Sequence changes in a minibinder for Sphingomonas chorismate mutase

The target is chorismate mutase from Sphingomonas.

Target sequence: MLHAPLSGQVDPDLVQSIEDFLPVAAMIRAQSDLLARMPAGQARAAAREQVQSAMDDLRMRADRHGLTDRQFLVLLYREMTARRTTEPAEVASLSVVSSELASAYIRESEARRILTRAQTDYLAARAAREAAERREAQVAR

Starting binder sequence: SKKEAKKLANFREAKGLVENMLSKDIKFSDGFRLISLFSDFLDAPKDSEAQEKILKKIKKLVKRIEQ

In silico complex, binder last:
């Protein structure tokens, strides 16, 4: 349960609600893209309120079924990816070598991100220590 | 081949980023946007260039959420 078992008790009404939601999700996404390009003003404010209202409707559906926002998002994610993926066919066509190489690229990319993040954190911590030393030196004067 | 390995790597990276963020307590609107971007990624032409552009958008959104 603690590691997010969403498949235990699937309400048929929830499944239907999520399937009916996909056209609404597409509309919300299109409206949000348009909103991002609009100049500030009354029209943008009205469009933002419409998008927010549609999002609140989605959250109300989750609440109606006793789901948290995160649980509903995971269900929505599963429904959207299950319907439009060709991953099984693509994976079946890849050689073992190609799959091993892809895994290696992913591991290398993650390691680089971790290293870059650690370097950034170190520099930030060093800058903070140096700033604190300067402040202490000023007070000690 | 290198081309197919890169496409698979991009797919796994996009999927991993989105699933990792959905495991966290994030705003519903942010989670919805991430899922929408991943849906775009899945529907994009299978060449590495189109999917890489969408992967960059996913990375940018993840960075903004984590700020």
């Amino acid at each position: 349960m603690l590691h997010a078992p969403l498949s235990g008790q699937v309400d048929p009404d929830l499944v239907q609600s999520i399937e009916d939601f996909l056209p609404v999700a597409a509309m919300i996404r299109a409206q949000s893209d348009l909103l991002a390009r609009m100049p500030a003003g009354q029209a943008r404010a009205a469009a933002r309120e419409q998008v927010q209202s549609a999002m609140d409707d989605l959250r109300m559906r989750a609440d109606r079924h006793g789901l948290t926002d995160r649980q509903f998002l995971v269900l929505l994610y599963r429904e959207m990816t299950a319907r439009r993926t060709t991953e099984p066919a693509e994976v079946a066509s890849l050689s073992v070598v190609s799959s091993e190489l892809a895994s290696a690229y992913i591991r290398e990319s993650e390691a680089r991100r971790i290293l870059t993040r650690a370097q950034t954190d170190y520099l930030a911590a060093r800058a903070a220590r140096e700033a604190a030393e300067r402040r202490e030196a000023q007070v000690a004067r | 081949s290198k081309k197919e390995a890169k496409k698979l790597a991009n797919f796994r990276e996009a999927k991993g980023l989105v699933e990792n963020m959905l495991s966290k307590d994030i705003k519903f609107s942010d989670g919805f946007r991430l899922i929408s971007l991943f849906s775009d990624f899945l529907d994009a032409p299978k060449d590495s260039e189109a999917q890489e552009k969408i992967l960059k958008k996913i990375k940018k959104l993840v960075k903004r959420i984590e700020q």

Every structure and effect described here is a prediction, and none rests on measured binding.

The first variant changes phenylalanine 11 to serine and phenylalanine 32 to tyrosine. It scores far below the parent sequence, which is the best design so far, and is dropped. In the parent, Phe11 in the binder's first helix touches target Glu87, while Phe32 in the second helix sits among target Ala25, Ile28, Met55 and Leu76. The variant cannot be placed reliably on the target. A hydroxyl group may be costly in that nonpolar pocket, but the loss of the ring at position 11 could also contribute.

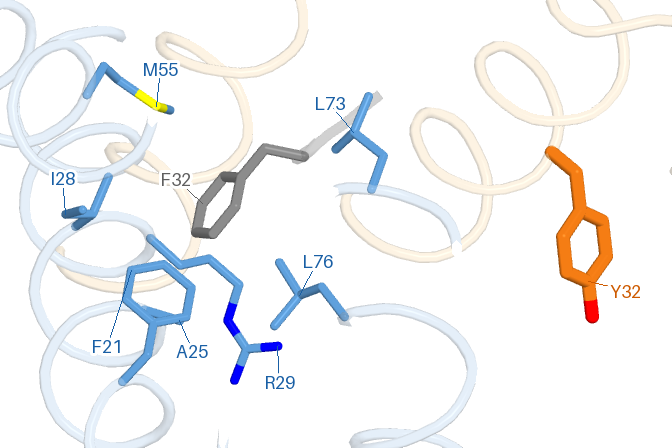
Phenylalanine 32 to tyrosine, overlaid on the parent's pose near target Ala25, Ile28, Met55 and Leu76, with the old side chain gray, the new one orange and target residues blue. Throughout, dashed lines are the polar contacts of just the one model drawn; the text counts only contacts that most of the models share.

Changing glutamate 66 to alanine, in the binder's third helix, is predicted to be neutral. Neither side chain makes a lasting contact with the target, which probably explains the indifference. The pose shifts, bringing binder Asp40 near the like-charged target Asp33. Glu66 stays, as neutral changes are not carried forward.

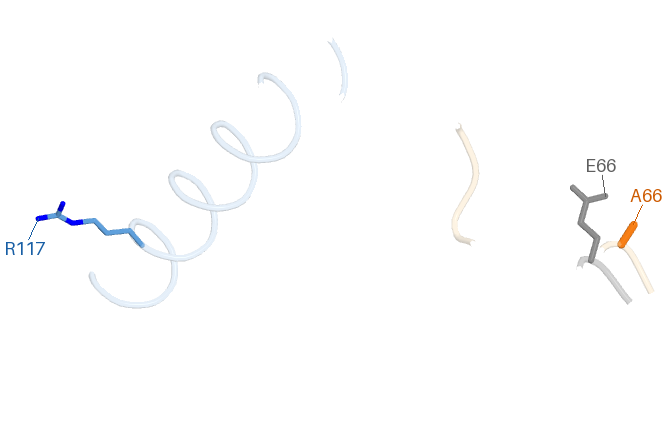
Glutamate 66 to alanine, shown with target Arg117.

With alanine 9 changed to glutamate, the binder scores level with the parent sequence. This first-helix position has no stable partner before or after, so the added charge seems to have nothing to pair with. The binder moves and its Phe11 leaves target Glu87, at no evident cost.

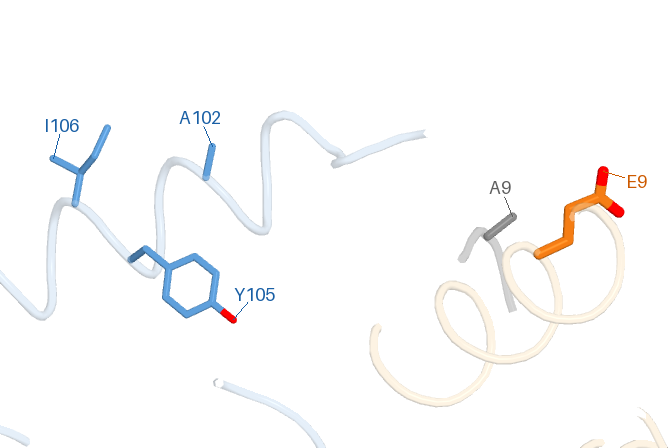
Alanine 9 to glutamate, shown with target Ala102, Tyr105 and Ile106.

Valine 18 to methionine is expected to leave affinity about unchanged. Both nonpolar side chains rest against target Tyr77 from the first helix. As the pose adjusts, binder Leu8, Phe11 and Lys15 reach target Ala89, Glu90 and Leu94, respectively, while binder Phe11, Leu22 and Leu42 lose target Glu87, Leu73 and Thr81. The gains and losses may simply cancel.

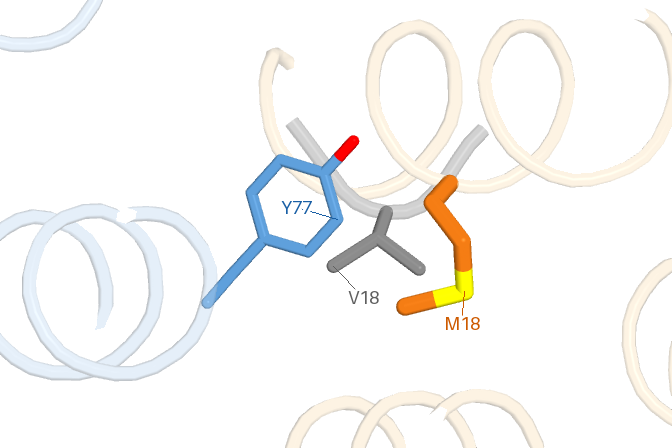
Valine 18 to methionine, shown with target Tyr77.

The next variant changes leucine 8 to phenylalanine and is neither a better nor a poorer predicted binder. Binder Leu8 has no consistent partner, whereas the larger ring reaches target Glu90 and Ser93. These polar residues probably offer a phenyl group little, and the accompanying shift separates binder Phe11 from target Glu87. A new contact need not be a useful one.

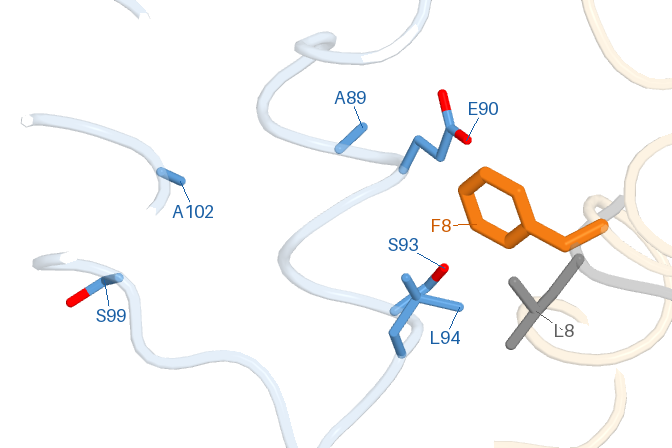
Leucine 8 to phenylalanine, shown with target Ala89, Glu90, Ser93 and Leu94.

Phenylalanine 11 to leucine has essentially no effect on predicted binding. The ring's contact with target Glu87 gives way, in a shifted pose, to a glancing one with target Glu90. Position 11 therefore appears not to need an aromatic ring. This casts suspicion on Tyr32 in the first variant, although serine is a more drastic replacement than leucine.

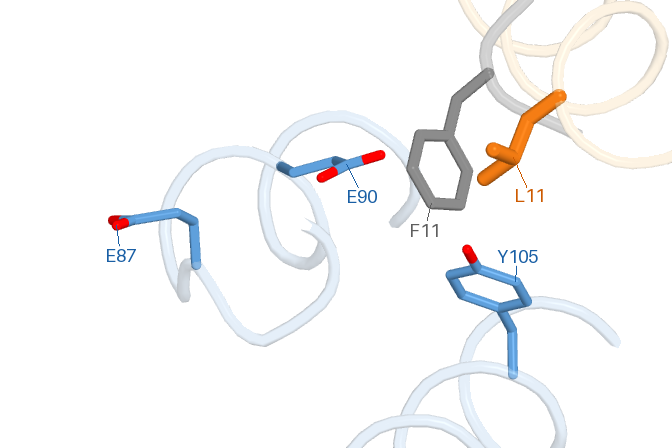
Phenylalanine 11 to leucine, shown with target Glu87, Glu90 and Tyr105.

Changing isoleucine 35 to tryptophan is predicted to be deleterious. From the binder's second helix, Ile35 nestles against target Leu73, Tyr77 and Met80. Tryptophan keeps Tyr77 and Met80, loses Leu73, reaches Ala25, Arg29 and Leu76, and forms a hydrogen bond to the Leu76 backbone. The pose moves, and binder Phe38 and Leu42 also meet target Met80. The added contacts do not explain the poorer result; possibly the bulky indole pushes the helix out of a better fit. Ile35 is retained.

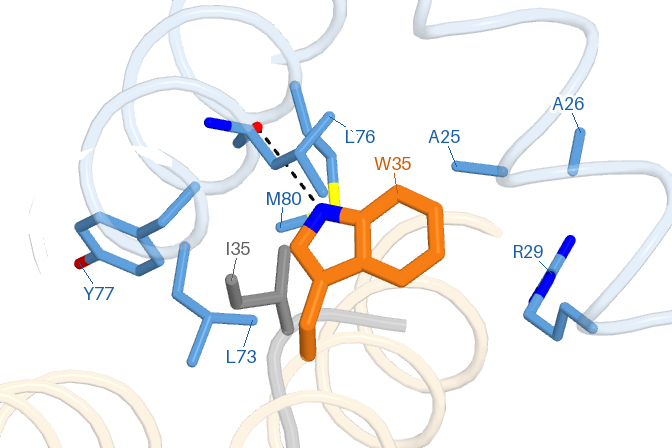
Isoleucine 35 to tryptophan, shown with target Ala25, Arg29, Leu73, Leu76, Tyr77 and Met80.

A variant combining glutamate 4 to leucine with phenylalanine 32 to arginine is a much poorer predicted binder. No dependable binding arrangement emerges. Binder Glu4 has no regular target contact in the parent, whereas Phe32 fills the pocket lined by target Ala25, Ile28, Met55 and Leu76. Burying a charge there is the likelier problem, though the changes are not tested separately.

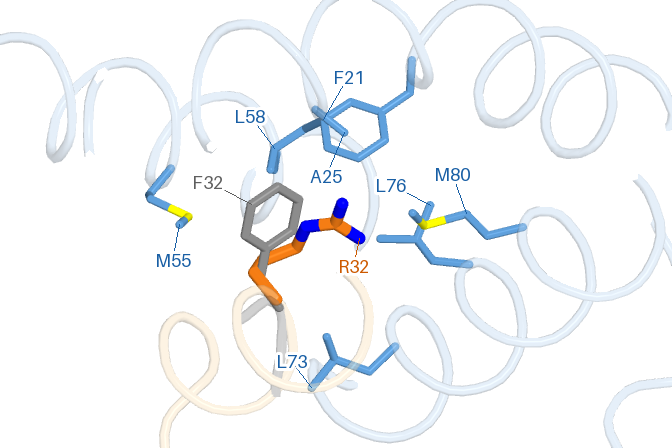
Phenylalanine 32 to arginine, overlaid on the parent's pose near target Ala25, Met55, Leu58 and Leu76.

Together, lysine 15 to isoleucine and leucine 22 to glutamate are expected to reduce affinity sharply. In the parent's first helix, Lys15 only grazes target Tyr77, while Leu22 lies against target Leu73 and Tyr77. The variant's position on the target is uncertain. A carboxylate would give up water here with little in return, which makes Glu22 the more plausible cause without clearing Ile15.

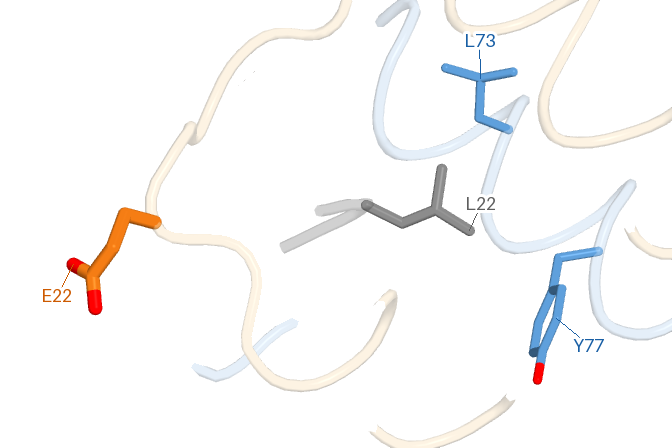
Leucine 22 to glutamate, overlaid on the parent's pose near target Leu73 and Tyr77.

Proline 45 to arginine, in a binder loop, is predicted to boost binding. The proline has no persistent contact with the target. Arginine forms a salt bridge with target Glu90, lies alongside Glu87 and Glu90, and makes a hydrogen bond to the backbone of target Arg84. A long, positive side chain seems well suited to this acidic edge.

The pose also shifts: binder Leu8, Phe11 and Lys15 meet target Ala89, Glu90 and Leu94, while binder Phe11 leaves target Glu87 and binder Leu22 leaves target Leu73. Much the same rearrangement accompanies the neutral Met18 variant, so the arginine's own contacts are the likelier source of the gain. This variant becomes the parent sequence.

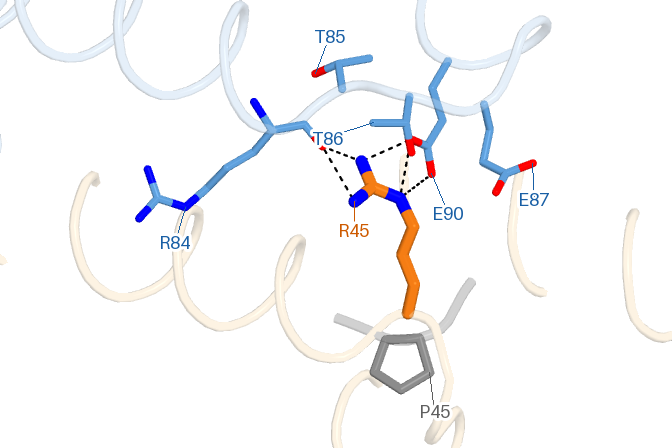
Proline 45 to arginine, shown with target Arg84, Glu87 and Glu90.

Changing isoleucine 35 to lysine along with phenylalanine 38 to leucine puts the variant far below the new parent sequence. In that parent, binder Ile35 touches target Leu73 and Tyr77, and binder Phe38 covers target Tyr77 and Thr81. The variant yields no trustworthy complex. It brings a charge onto a largely nonpolar surface and removes a neighboring ring, and either could be responsible.

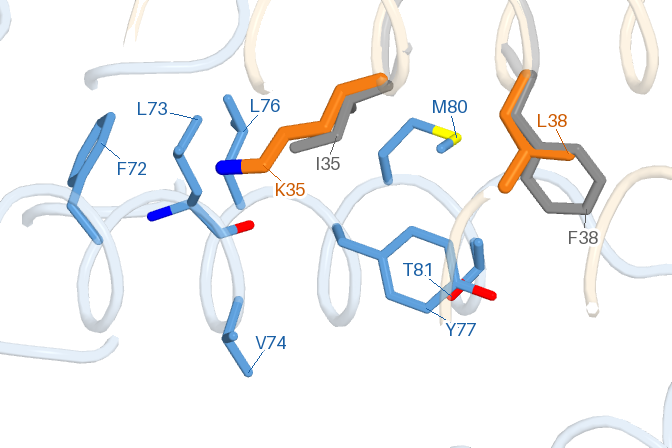
Isoleucine 35 to lysine and phenylalanine 38 to leucine, overlaid on the parent's pose near target Leu73, Tyr77, Met80 and Thr81.

Phenylalanine 28 to tyrosine is predicted to diminish binding, and is not kept. In the binder's second helix, Phe28 fits among target Met55, Arg59, Asp69, Phe72 and Leu73. Tyrosine holds on to Met55, Asp69 and Leu73 and picks up Leu58, but loses Arg59 and Phe72. Binder Phe32 also slips away from target Arg29. The hydroxyl gains no hydrogen bond to the target and may unseat the ring, suggesting a pocket with little tolerance for additions.

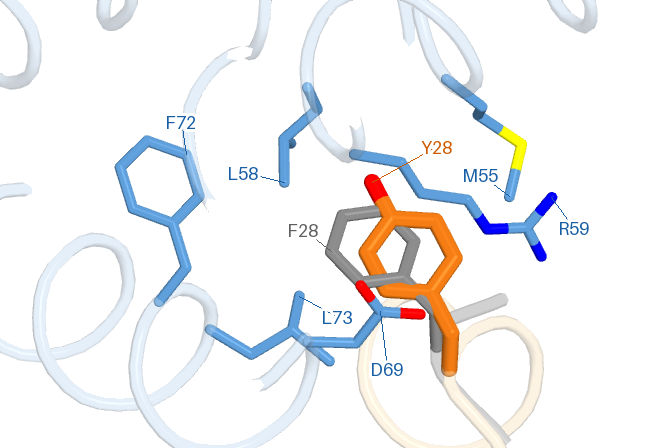
Phenylalanine 28 to tyrosine, shown with target Met55, Leu58, Arg59, Asp69, Phe72 and Leu73.

The variant with arginine 12 changed to lysine scores about the same as the parent sequence. This first-helix position keeps its positive charge, and a faint contact with target Ser93 becomes firmer. Binder Phe32 again loses target Arg29, so that loss alone is unlikely to account for the Tyr28 result.

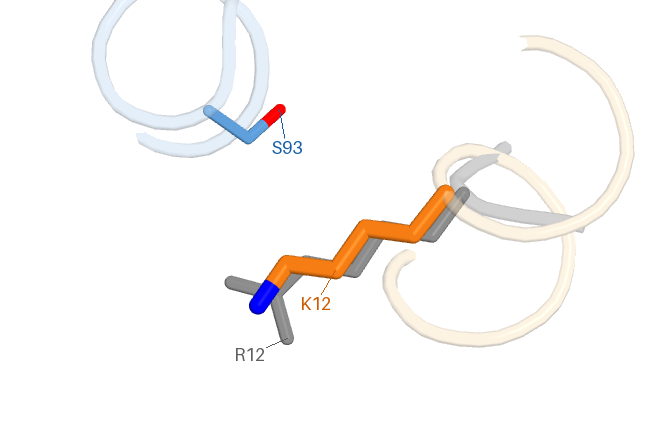
Arginine 12 to lysine, shown with target Ser93.

Serine 39 to glutamate, paired with aspartate 40 to glutamate, is predicted to be neutral. In the parent's second helix, Ser39 forms hydrogen bonds with target Arg29 and Arg84. Glu39 makes salt bridges to those arginines instead and also touches target Met80. Meanwhile, binder position 40 loses its salt bridge with target Arg29 and remains near the like-charged target Asp33, and binder Phe32 parts from Arg29. The gain at one position may be offset at the other.

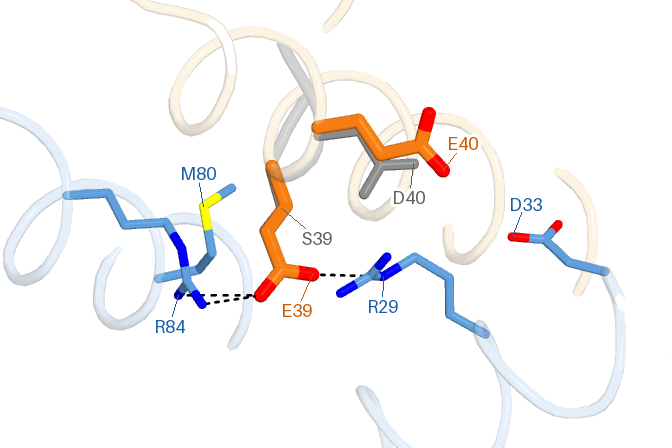
Serine 39 to glutamate and aspartate 40 to glutamate, shown with target Arg29, Asp33, Met80 and Arg84.

Changing leucine 22 to alanine and leucine 42 to histidine is predicted to be strongly deleterious. In the parent, binder Leu22 leans on target Tyr77, and binder Leu42 on target Thr81 and Arg84. The variant finds no convincing placement. Shortening one leucine and making the other polar probably weakens the hydrophobic face on both helices, but their shares cannot be separated.

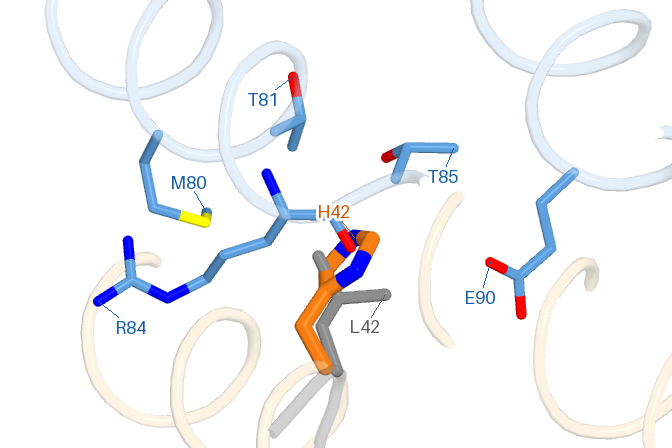
Leucine 42 to histidine, overlaid on the parent's pose near target Met80, Thr81 and Arg84.

With phenylalanine 28 changed to glycine and arginine 45 to glutamate, affinity is expected to fall steeply. The complex is too uncertain to read new contacts from. Glycine would empty the pocket around target Met55, Phe72 and Leu73 and could loosen the binder's helix. Glutamate would replace the salt bridge to target Glu90 with repulsion. Either effect, or both, could lie behind the result.

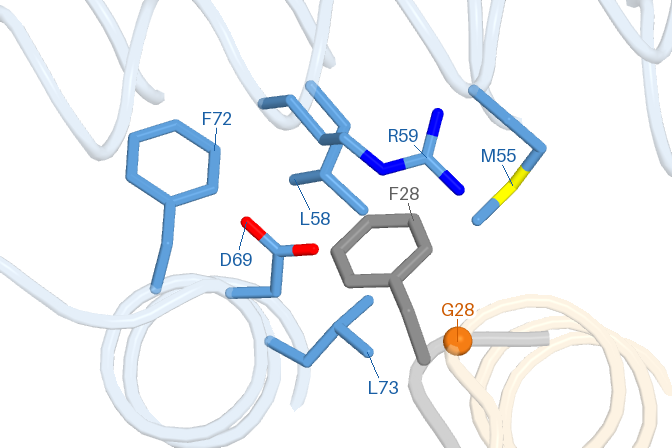
Phenylalanine 28 to glycine, shown with target Met55, Arg59, Asp69, Phe72 and Leu73.

Serine 23 to glutamate, in the first helix, makes no appreciable difference to predicted affinity. Both residues form a hydrogen bond with target Arg70 through the binder's backbone, which presumably explains why the side chain matters little. No salt bridge appears, despite the opposite charges.

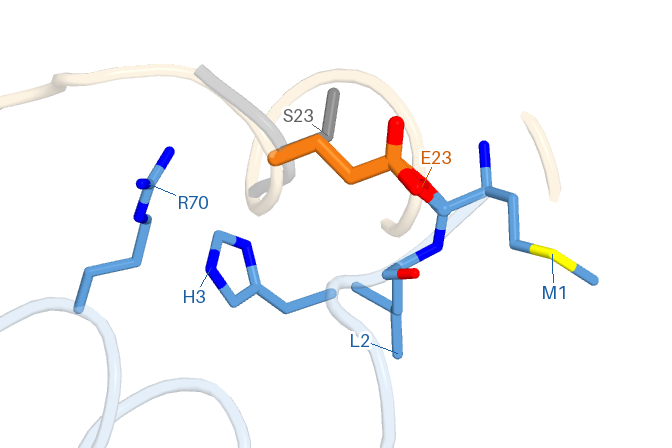
Serine 23 to glutamate, shown with target Leu2 and Arg70.

A variant changing phenylalanine 11 to tyrosine and serine 39 to valine is a better predicted binder than the parent sequence. Binder Phe11 touches target Glu90, but Tyr11 has no settled contact. Val39 gives up serine's hydrogen bonds and instead fits against target Met80, Arg29 and Arg84, whose long side chains offer nonpolar surface as well as charge. Elsewhere, binder Leu22 regains target Leu73, binder Ser36 forms a hydrogen bond with target Arg29, and binder Asp43 rests against target Arg84, while binder Leu8 leaves target Ala89. Closer packing around Val39 is a plausible explanation, but neither change is tested alone. Both are carried forward.

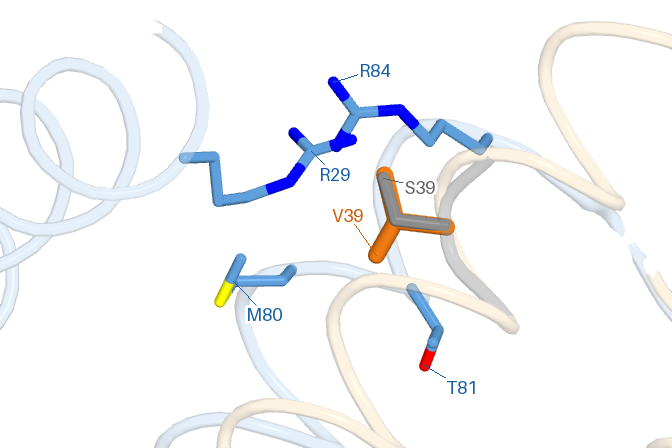
Serine 39 to valine, with the parent overlaid on the variant's pose, near target Arg29, Met80, Thr81 and Arg84.

This variant is the best design overall. It carries Tyr11, Val39 and Arg45, scores far above the starting binder, and has a confidently predicted interface.

Final binder sequence: SKKEAKKLANYREAKGLVENMLSKDIKFSDGFRLISLFVDFLDARKDSEAQEKILKKIKKLVKRIEQ

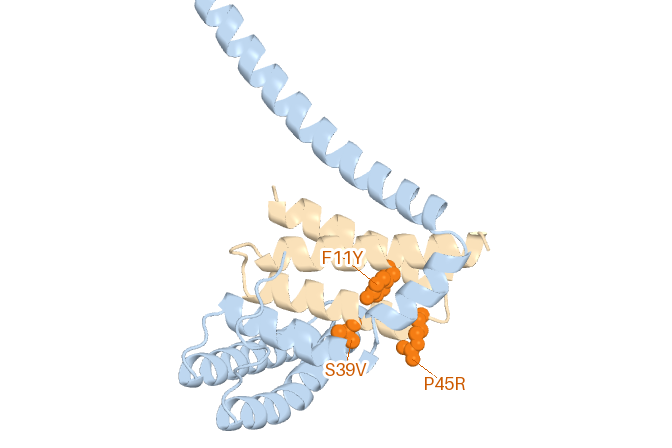
The final complex, with the target pale blue, the binder pale orange and side chains that differ from the start as orange spheres.

For this target, the predictions favor a hydrophobic face centered on the binder's second helix. Phenylalanine suits binder position 28, against target Met55, Phe72 and Leu73, and apparently position 32, against target Ala25, Ile28, Met55 and Leu76. Position 35 favors a moderately sized aliphatic residue such as isoleucine. Binder Val18, Leu22, Phe38 and Leu42 extend this face over target Leu73, Tyr77 and Thr81, and valine at 39 fits beside target Met80.

Polar contacts line the rim of the final model. Binder Asp40 and Asp43 form salt bridges with target Arg29 and Arg84, and binder Glu13, Glu19, Ser23 and Ser36 make hydrogen bonds with target Ser109, Tyr77, Arg70 and Arg29, respectively. Binder Ala5, Leu8 and Ala9 add packing against target Leu101, Leu94 and Tyr105. Arginine is favored over proline at binder position 45, although its link to target Glu90 is not among the final model's steady contacts.

The predictions argue against tyrosine at binder position 28 and tryptophan at 35. With less certainty, because the evidence comes from paired changes, they also discourage charged, polar or much smaller residues within the hydrophobic face.